The target is the flagellar protein FliT from Propionivibrio sp.

Target sequence: MSLLEDYTSATELTHRMLEAARTQDWEELATVGSARDSLLVAPPETLPPMSARDSQQVARLIEEMLAFHDEIADHAGSWLEHTAKLLAAFDQSDSTASSMQASNPETK

Starting minibinder: MDEELIEILLEKALPKLKAAKKLFKKAEKLEEYYKKKGGDNPKIKLLEDFLSQLIKEVEIIMDILEAIIDKSDDEKVKRLFKAFKEVVEKEEE

Backbone model:
């Protein structure tokens, strides 16, 4: 399988990872990411010759994957921040006394 | 090899590496917090794994670009890539 074919498949899998991140399906993200990681191995010393055109296409696919990663990382970062705030709010409620239980978390 | 495209990729890769490392540290702190409360959130571990893959991916992308550039006759692109790697190495100190 050529480097171009590997990176074309990896870019498609990265798009699926973005869809998973948009719906907070972190299990799907991890599954698809593992499959993609198998396509993104370090180049062997015997890297096949590539035309200048094929090299440009690989570079463009890399650019597209990096753009998808920006959005995926934003979703992951937002989820981590939201989860941290929820835990901090729970600790504040716990230390304020149990009789003031604010059991109405509006966030998902 | 298109020098402009390579420059764009290098400029985009470094901030993503830094962002992924910062998010990974945040996920680790949150995981530690859950452990101190006697709990666990397996989704945090999944996100740690993704962020580790992202960090490794940027490193692999740089290796692929280096391999492509090594086969190129374009000395400007080779110097650009070498300068970028030196910047990345300094950022890890």
């Amino acid at each position: 399988m050529s480097l171009l074919e590997d990176y074309t498949s990896a870019t498609e899998l990265t798009h699926r990872m973005l869809e998973a991140a948009r719906t907070q399906d972190w299990e799907e993200l991890a599954t698809v990411g593992s499959a993609r990681d198998s396509l993104l191995v370090a180049p062997p010393e015997t890297l096949p010759p590539m035309s200048a055109r094929d090299s440009q296409q690989v570079a463009r696919l890399i650019e597209e994957m990096l753009a998808f990663h920006d959005e995926i990382a934003d979703h992951a970062g937002s989820w981590l921040e939201h989860t941290a705030k929820l835990l901090a709010a729970f600790d504040q409620s716990d230390s304020t006394a149990s009789s003031m239980q604010a059991s109405n978390p509006e966030t998902k | 090899m298109d020098e402009e495209l390579i420059e764009i990729l290098l400029e985009k890769a470094l901030p993503k590496l830094k962002a992924a490392k910062k998010l990974f540290k945040k996920a680790e702190k949150l995981e530690e917090y859950y452990k101190k409360k006697g709990g666990d959130n397996p989704k945090i571990k999944l996100l740690e794994d993704f962020l580790s893959q992202l960090i490794k991916e940027v490193e692999i992308i740089m290796d692929i670009l280096e391999a492509i550039i090594d086969k190129s006759d374009d000395e400007k692109v080779k110097r650009l890539f070498k300068a970028f790697k030196e910047v990345v190495e300094k950022e890890e100190e």

Every structure, outcome and binding effect described here is predicted by computation rather than measured.

What happens with L46S, in the binder's second helix? The variant is level with the starting design by the score. Leucine lies against target W26, E27 and A30, while serine reaches only W26, so the extra contacts seem dispensable. The start remains the running best.

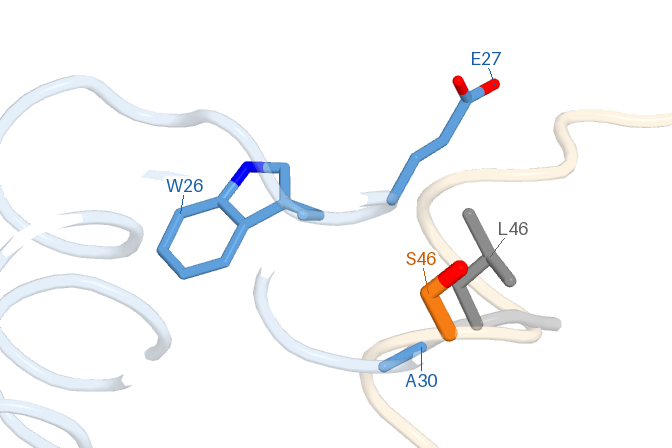
L46S beside target W26, E27 and A30, with the old side chain gray, the new one orange and target residues blue. Only one of the repeated predictions is pictured each time, with dashes for its possible hydrogen bonds; the text counts only contacts that most of the models share.

How does L65M, further along that helix, compare? The score is essentially unchanged, and the swap is set aside. Leucine and methionine both just graze target I62, so one hydrophobic side chain appears to stand in for the other.

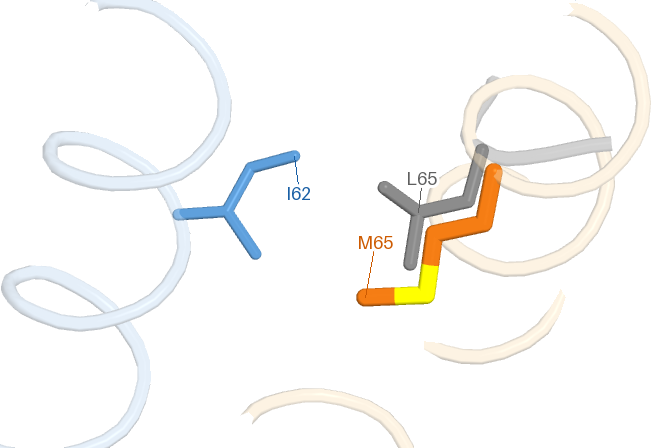
L65M near target I62.

What does K16A do in the binder's first helix? This variant is superior by the score and becomes the running best. Lysine rests on target L66 and D70 and forms a salt bridge with D70, whereas alanine only brushes L66. Lost contacts do not explain a gain, though alanine's preference for helices may contribute.

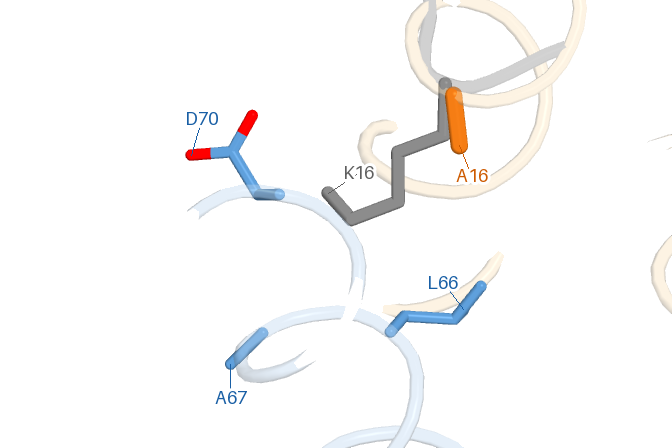
K16A with target L66, A67 and D70.

With K16A in place, what comes of I8H in the same helix? It ties with the running best and is not kept. Histidine preserves isoleucine's contact with target E63 and adds a hydrogen bond to it. That bond may merely replace one the glutamate would make with water.

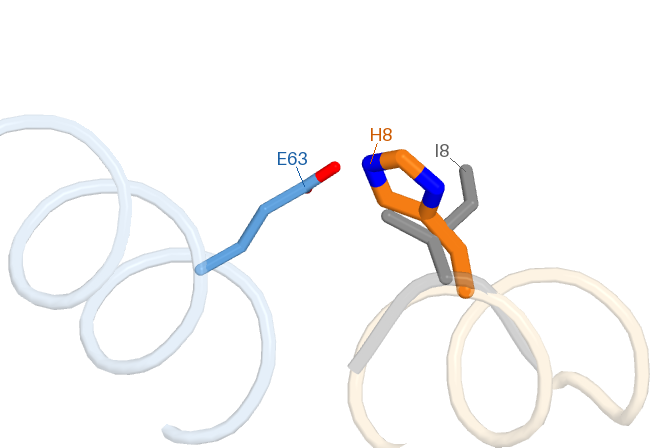
I8H next to target E63.

How does A27F, also in the first helix, fare? By the score it is far inferior, so alanine stays. Alanine touches target L80 alone, while phenylalanine meets A76, W79 and L80, and binder L30 loses target A84. The ring probably crowds a place where the helices need to sit close.

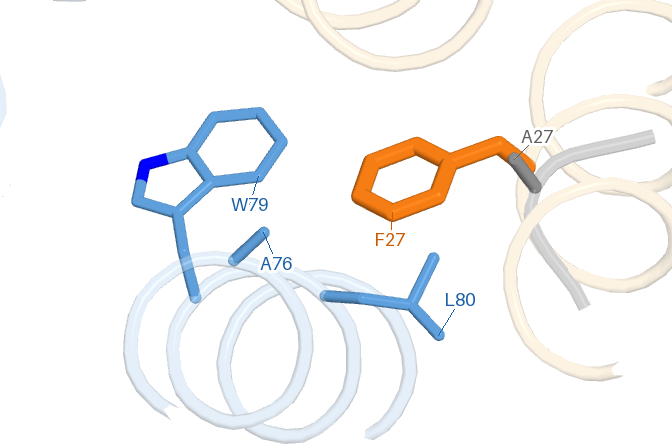
A27F among target A76, W79 and L80.

What about K26M, one position earlier in the binder? The score hardly moves, and lysine is retained. It has no lasting contact with the target, whereas methionine reaches target L80 and E81. Binder L46 meanwhile loses target W26, and the rearranged contacts bring no net benefit.

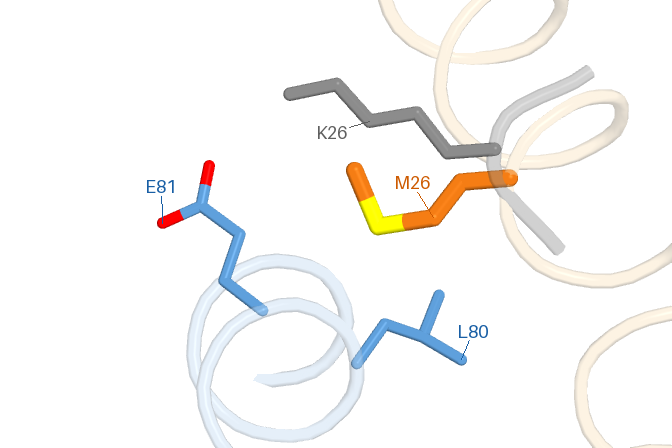
K26M near target L80 and E81.

What follows from I64D in the binder's second helix? The variant is inferior by the score and is dropped. Isoleucine nestles against target L3, Y7 and P43, but aspartate keeps only Y7, with a hydrogen bond. Binder L9 also loses target A59, I62 and E63. A charge likely suits this hydrophobic patch poorly.

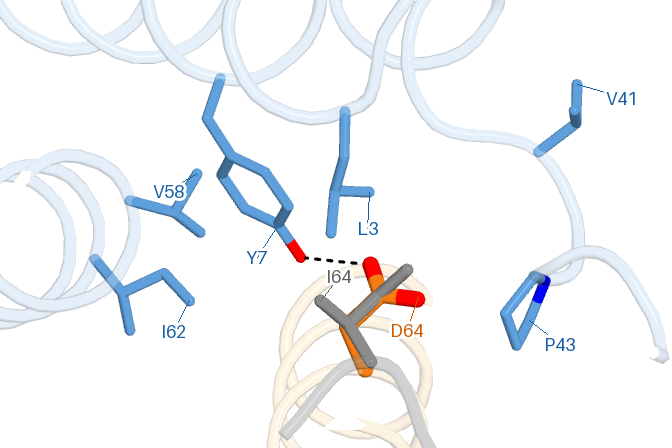
I64D with target L3, Y7, V41, P43, V58 and I62.

How does L5R, near the binder's N-terminus, turn out? It scores about the same as the running best, which stands. Leucine contacts target A59 and R60. Arginine keeps A59 and forms a salt bridge with target E63, but brings its positive charge near R60, so attraction and repulsion may cancel.

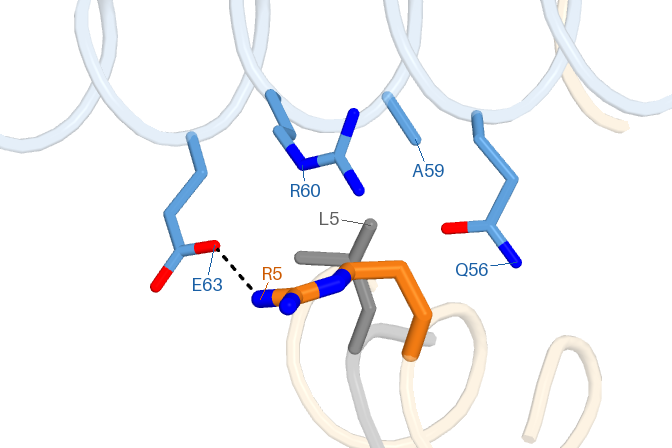
L5R beside target Q56, A59, R60 and E63.

Back at binder position 65, what does L65Y do? The score marks it inferior, and it is discarded. Tyrosine presses on target I62, which leucine only skims, while binder L9 loses target A59, I62 and E63. Since methionine is tolerated here, the bulky, rigid ring may be pushing the neighboring helix away.

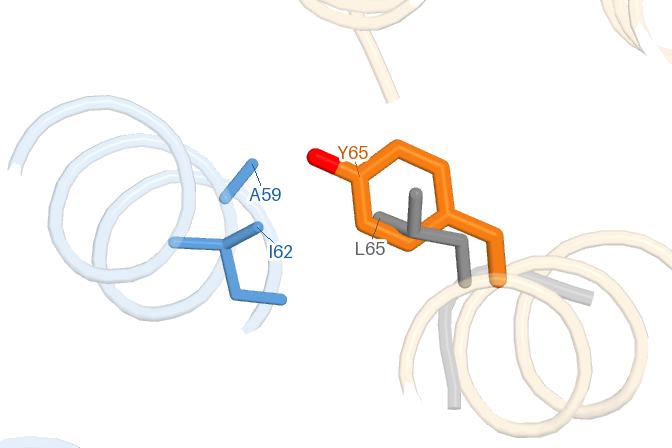
L65Y near target A59 and I62.

What is the effect of F50V, midway along the binder's second helix? There is no real difference by the score, and phenylalanine stays. Its ring contacts target M17, L29 and I72, while valine contacts L29 and A30. A smaller hydrophobic group apparently suffices.

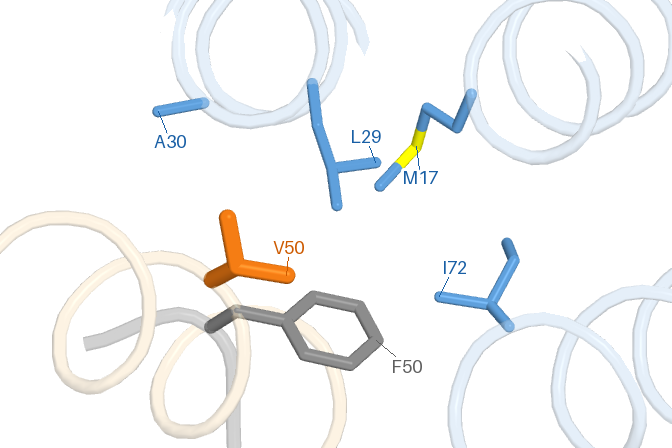
F50V among target M17, L29, A30 and I72.

Where does L9I, in the binder's first helix, land? Superior by the score, it joins K16A in the running best. Both side chains touch target A59, I62 and E63. Elsewhere, binder D2 gains a backbone hydrogen bond to target Q56 and binder V58 meets target L66, while binder E57 loses its hydrogen bond to target H69. Isoleucine's branching may reseat the helices, but the contacts give no clear cause.

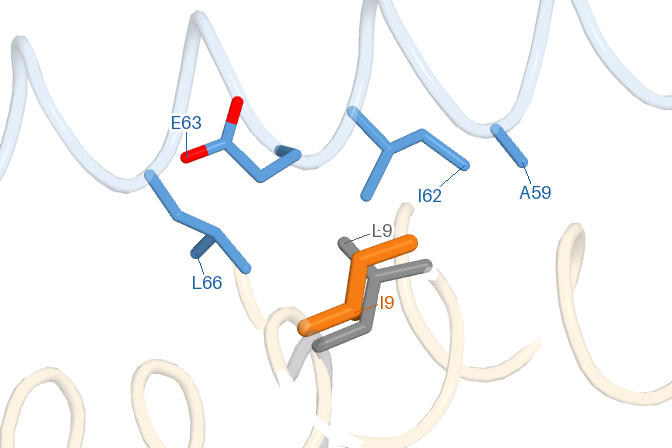
L9I with target A59, I62, E63 and L66.

What does K43N change at the start of the binder's second helix? The variant is on a par with the running best and goes no further. Asparagine lies against target W26 and W79 just as lysine does, which suggests that these tryptophans do not need a positive partner.

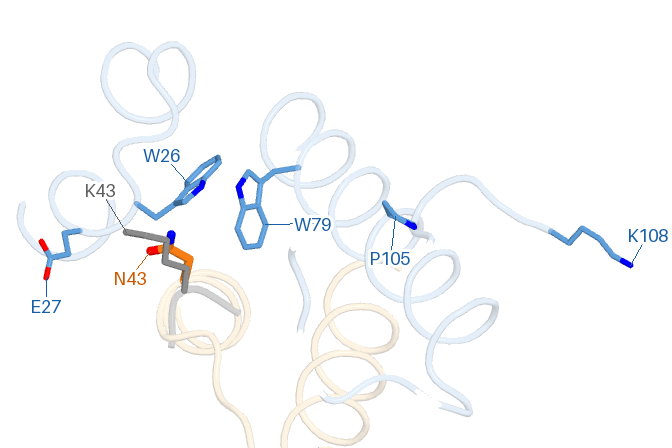
K43N with target W26, E27, W79, P105 and K108.

What does A27F do now that the binder carries L9I? It is inferior by the score and is left out. Phenylalanine again extends alanine's contact with target L80 to A76 and W79, and this time binder L47 loses target L80. Two losses on different backgrounds support the idea that space here is tight.

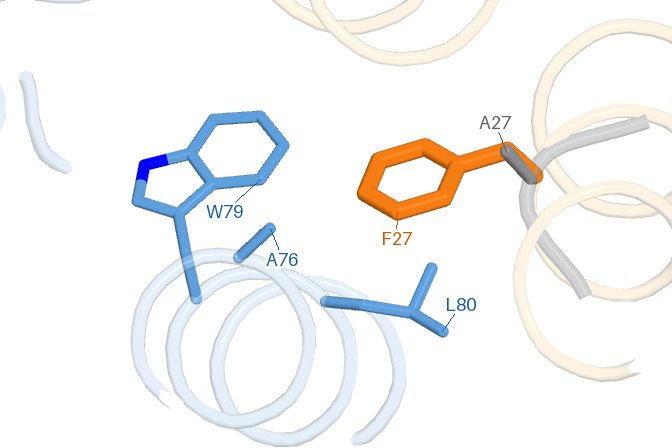
A27F against target A76, W79 and L80.

And L5H in the binder's first helix? This swap proves inferior by the score, so leucine remains. Leucine now touches target A59, R60 and E63, whereas histidine keeps R60, hydrogen-bonds to E63 and gives up A59. Binder K12 loses its salt bridge with target E63, and binder D2 its bond to target Q56. The tolerated arginine keeps A59 covered, so that contact may matter.

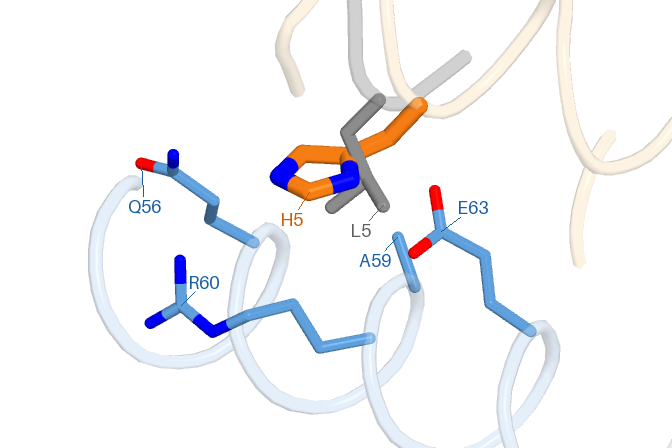
L5H beside target Q56, A59, R60 and E63.

What results from I68G, late in the binder's second helix? The variant is far inferior by the score and is rejected. Isoleucine rests on target V58, while glycine makes no stable contact. The swap probably both leaves a hydrophobic gap and loosens the helix, because glycine is so flexible.

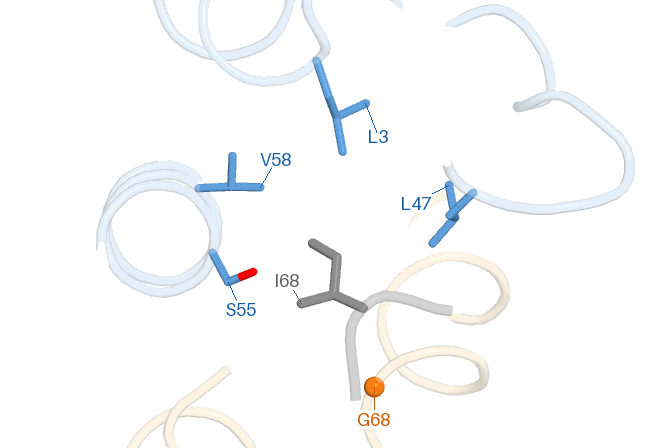
I68G with target L3, L47, S55 and V58.

How does K37R, at the end of the binder's first helix, measure up? The score is practically even, and lysine is kept. Either side chain forms a salt bridge with target D91, so the two positive groups seem interchangeable.

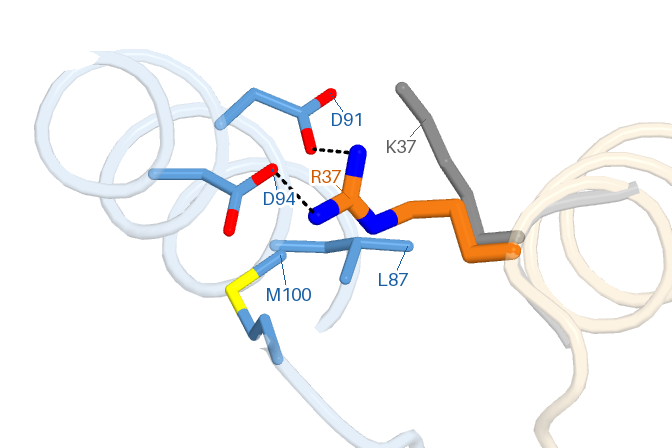
K37R near target L87, D91, D94 and M100.

What does I61M bring to the binder's second helix? The score rates it superior, and it enters the running best. Methionine touches target I62 and M65, as isoleucine does, while binder I9 and L65 lose target I62. Its flexible, unbranched chain may fit this hydrophobic surface more comfortably, though the contacts alone do not account for the gain.

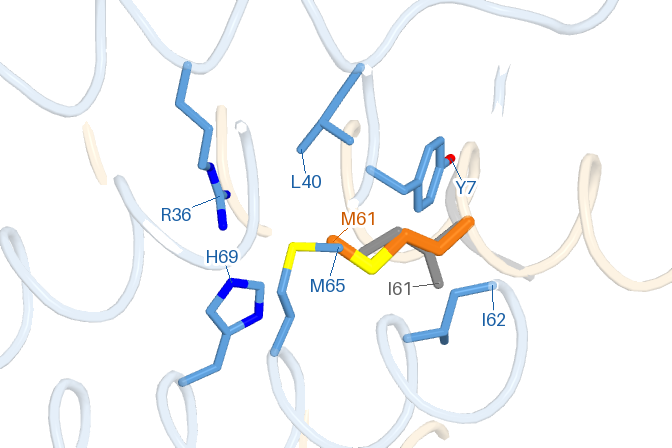
I61M with target Y7, R36, L40, I62, M65 and H69.

The best design overall carries K16A, L9I and I61M. It is far superior to the start by the score, and its interface is predicted with confidence.

Final sequence: MDEELIEIILEKALPALKAAKKLFKKAEKLEEYYKKKGGDNPKIKLLEDFLSQLIKEVEIMMDILEAIIDKSDDEKVKRLFKAFKEVVEKEEE

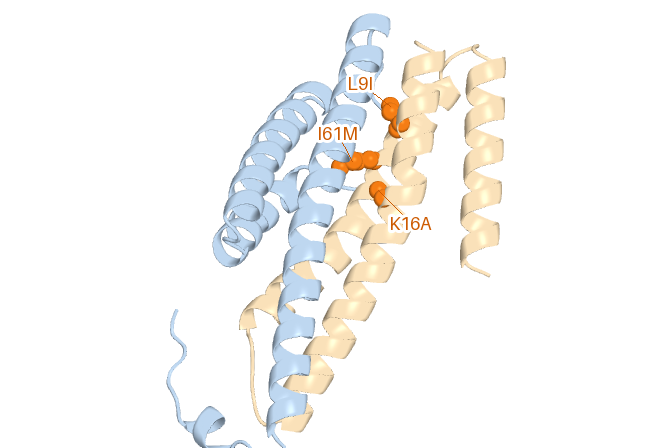
The whole final complex, with the target pale blue, the binder pale orange and side chains that differ from the start as orange spheres.

For this target, the predictions favor two helices with closely fitted hydrophobic side chains. The clearest needs are at binder I64, against target L3, Y7 and P43, and binder I68, against target V58. Nearby, the preferred binder residues are methionine at 61, on target I62 and M65, and isoleucine at 9 and leucine at 5, both on target A59 and E63. Alanine is favored over lysine at binder position 16 and over phenylalanine at 27, opposite target L80.

Binder L23, L30 and L47 also cover target L80, and binder K12, K37 and E57 form salt bridges with target E63, D91 and R36, respectively. These persist in the final model, but their necessity is untested. Binder positions 8, 26, 37, 43, 46 and 50 each tolerate the one alternative tried.

The predictions argue against large rings at binder positions 27 and 65, aspartate at 64, glycine at 68 and histidine at 5. Extra contacts or hydrogen bonds do not by themselves improve predicted binding, and the gains here come from trimming one side chain and reshaping two hydrophobic ones.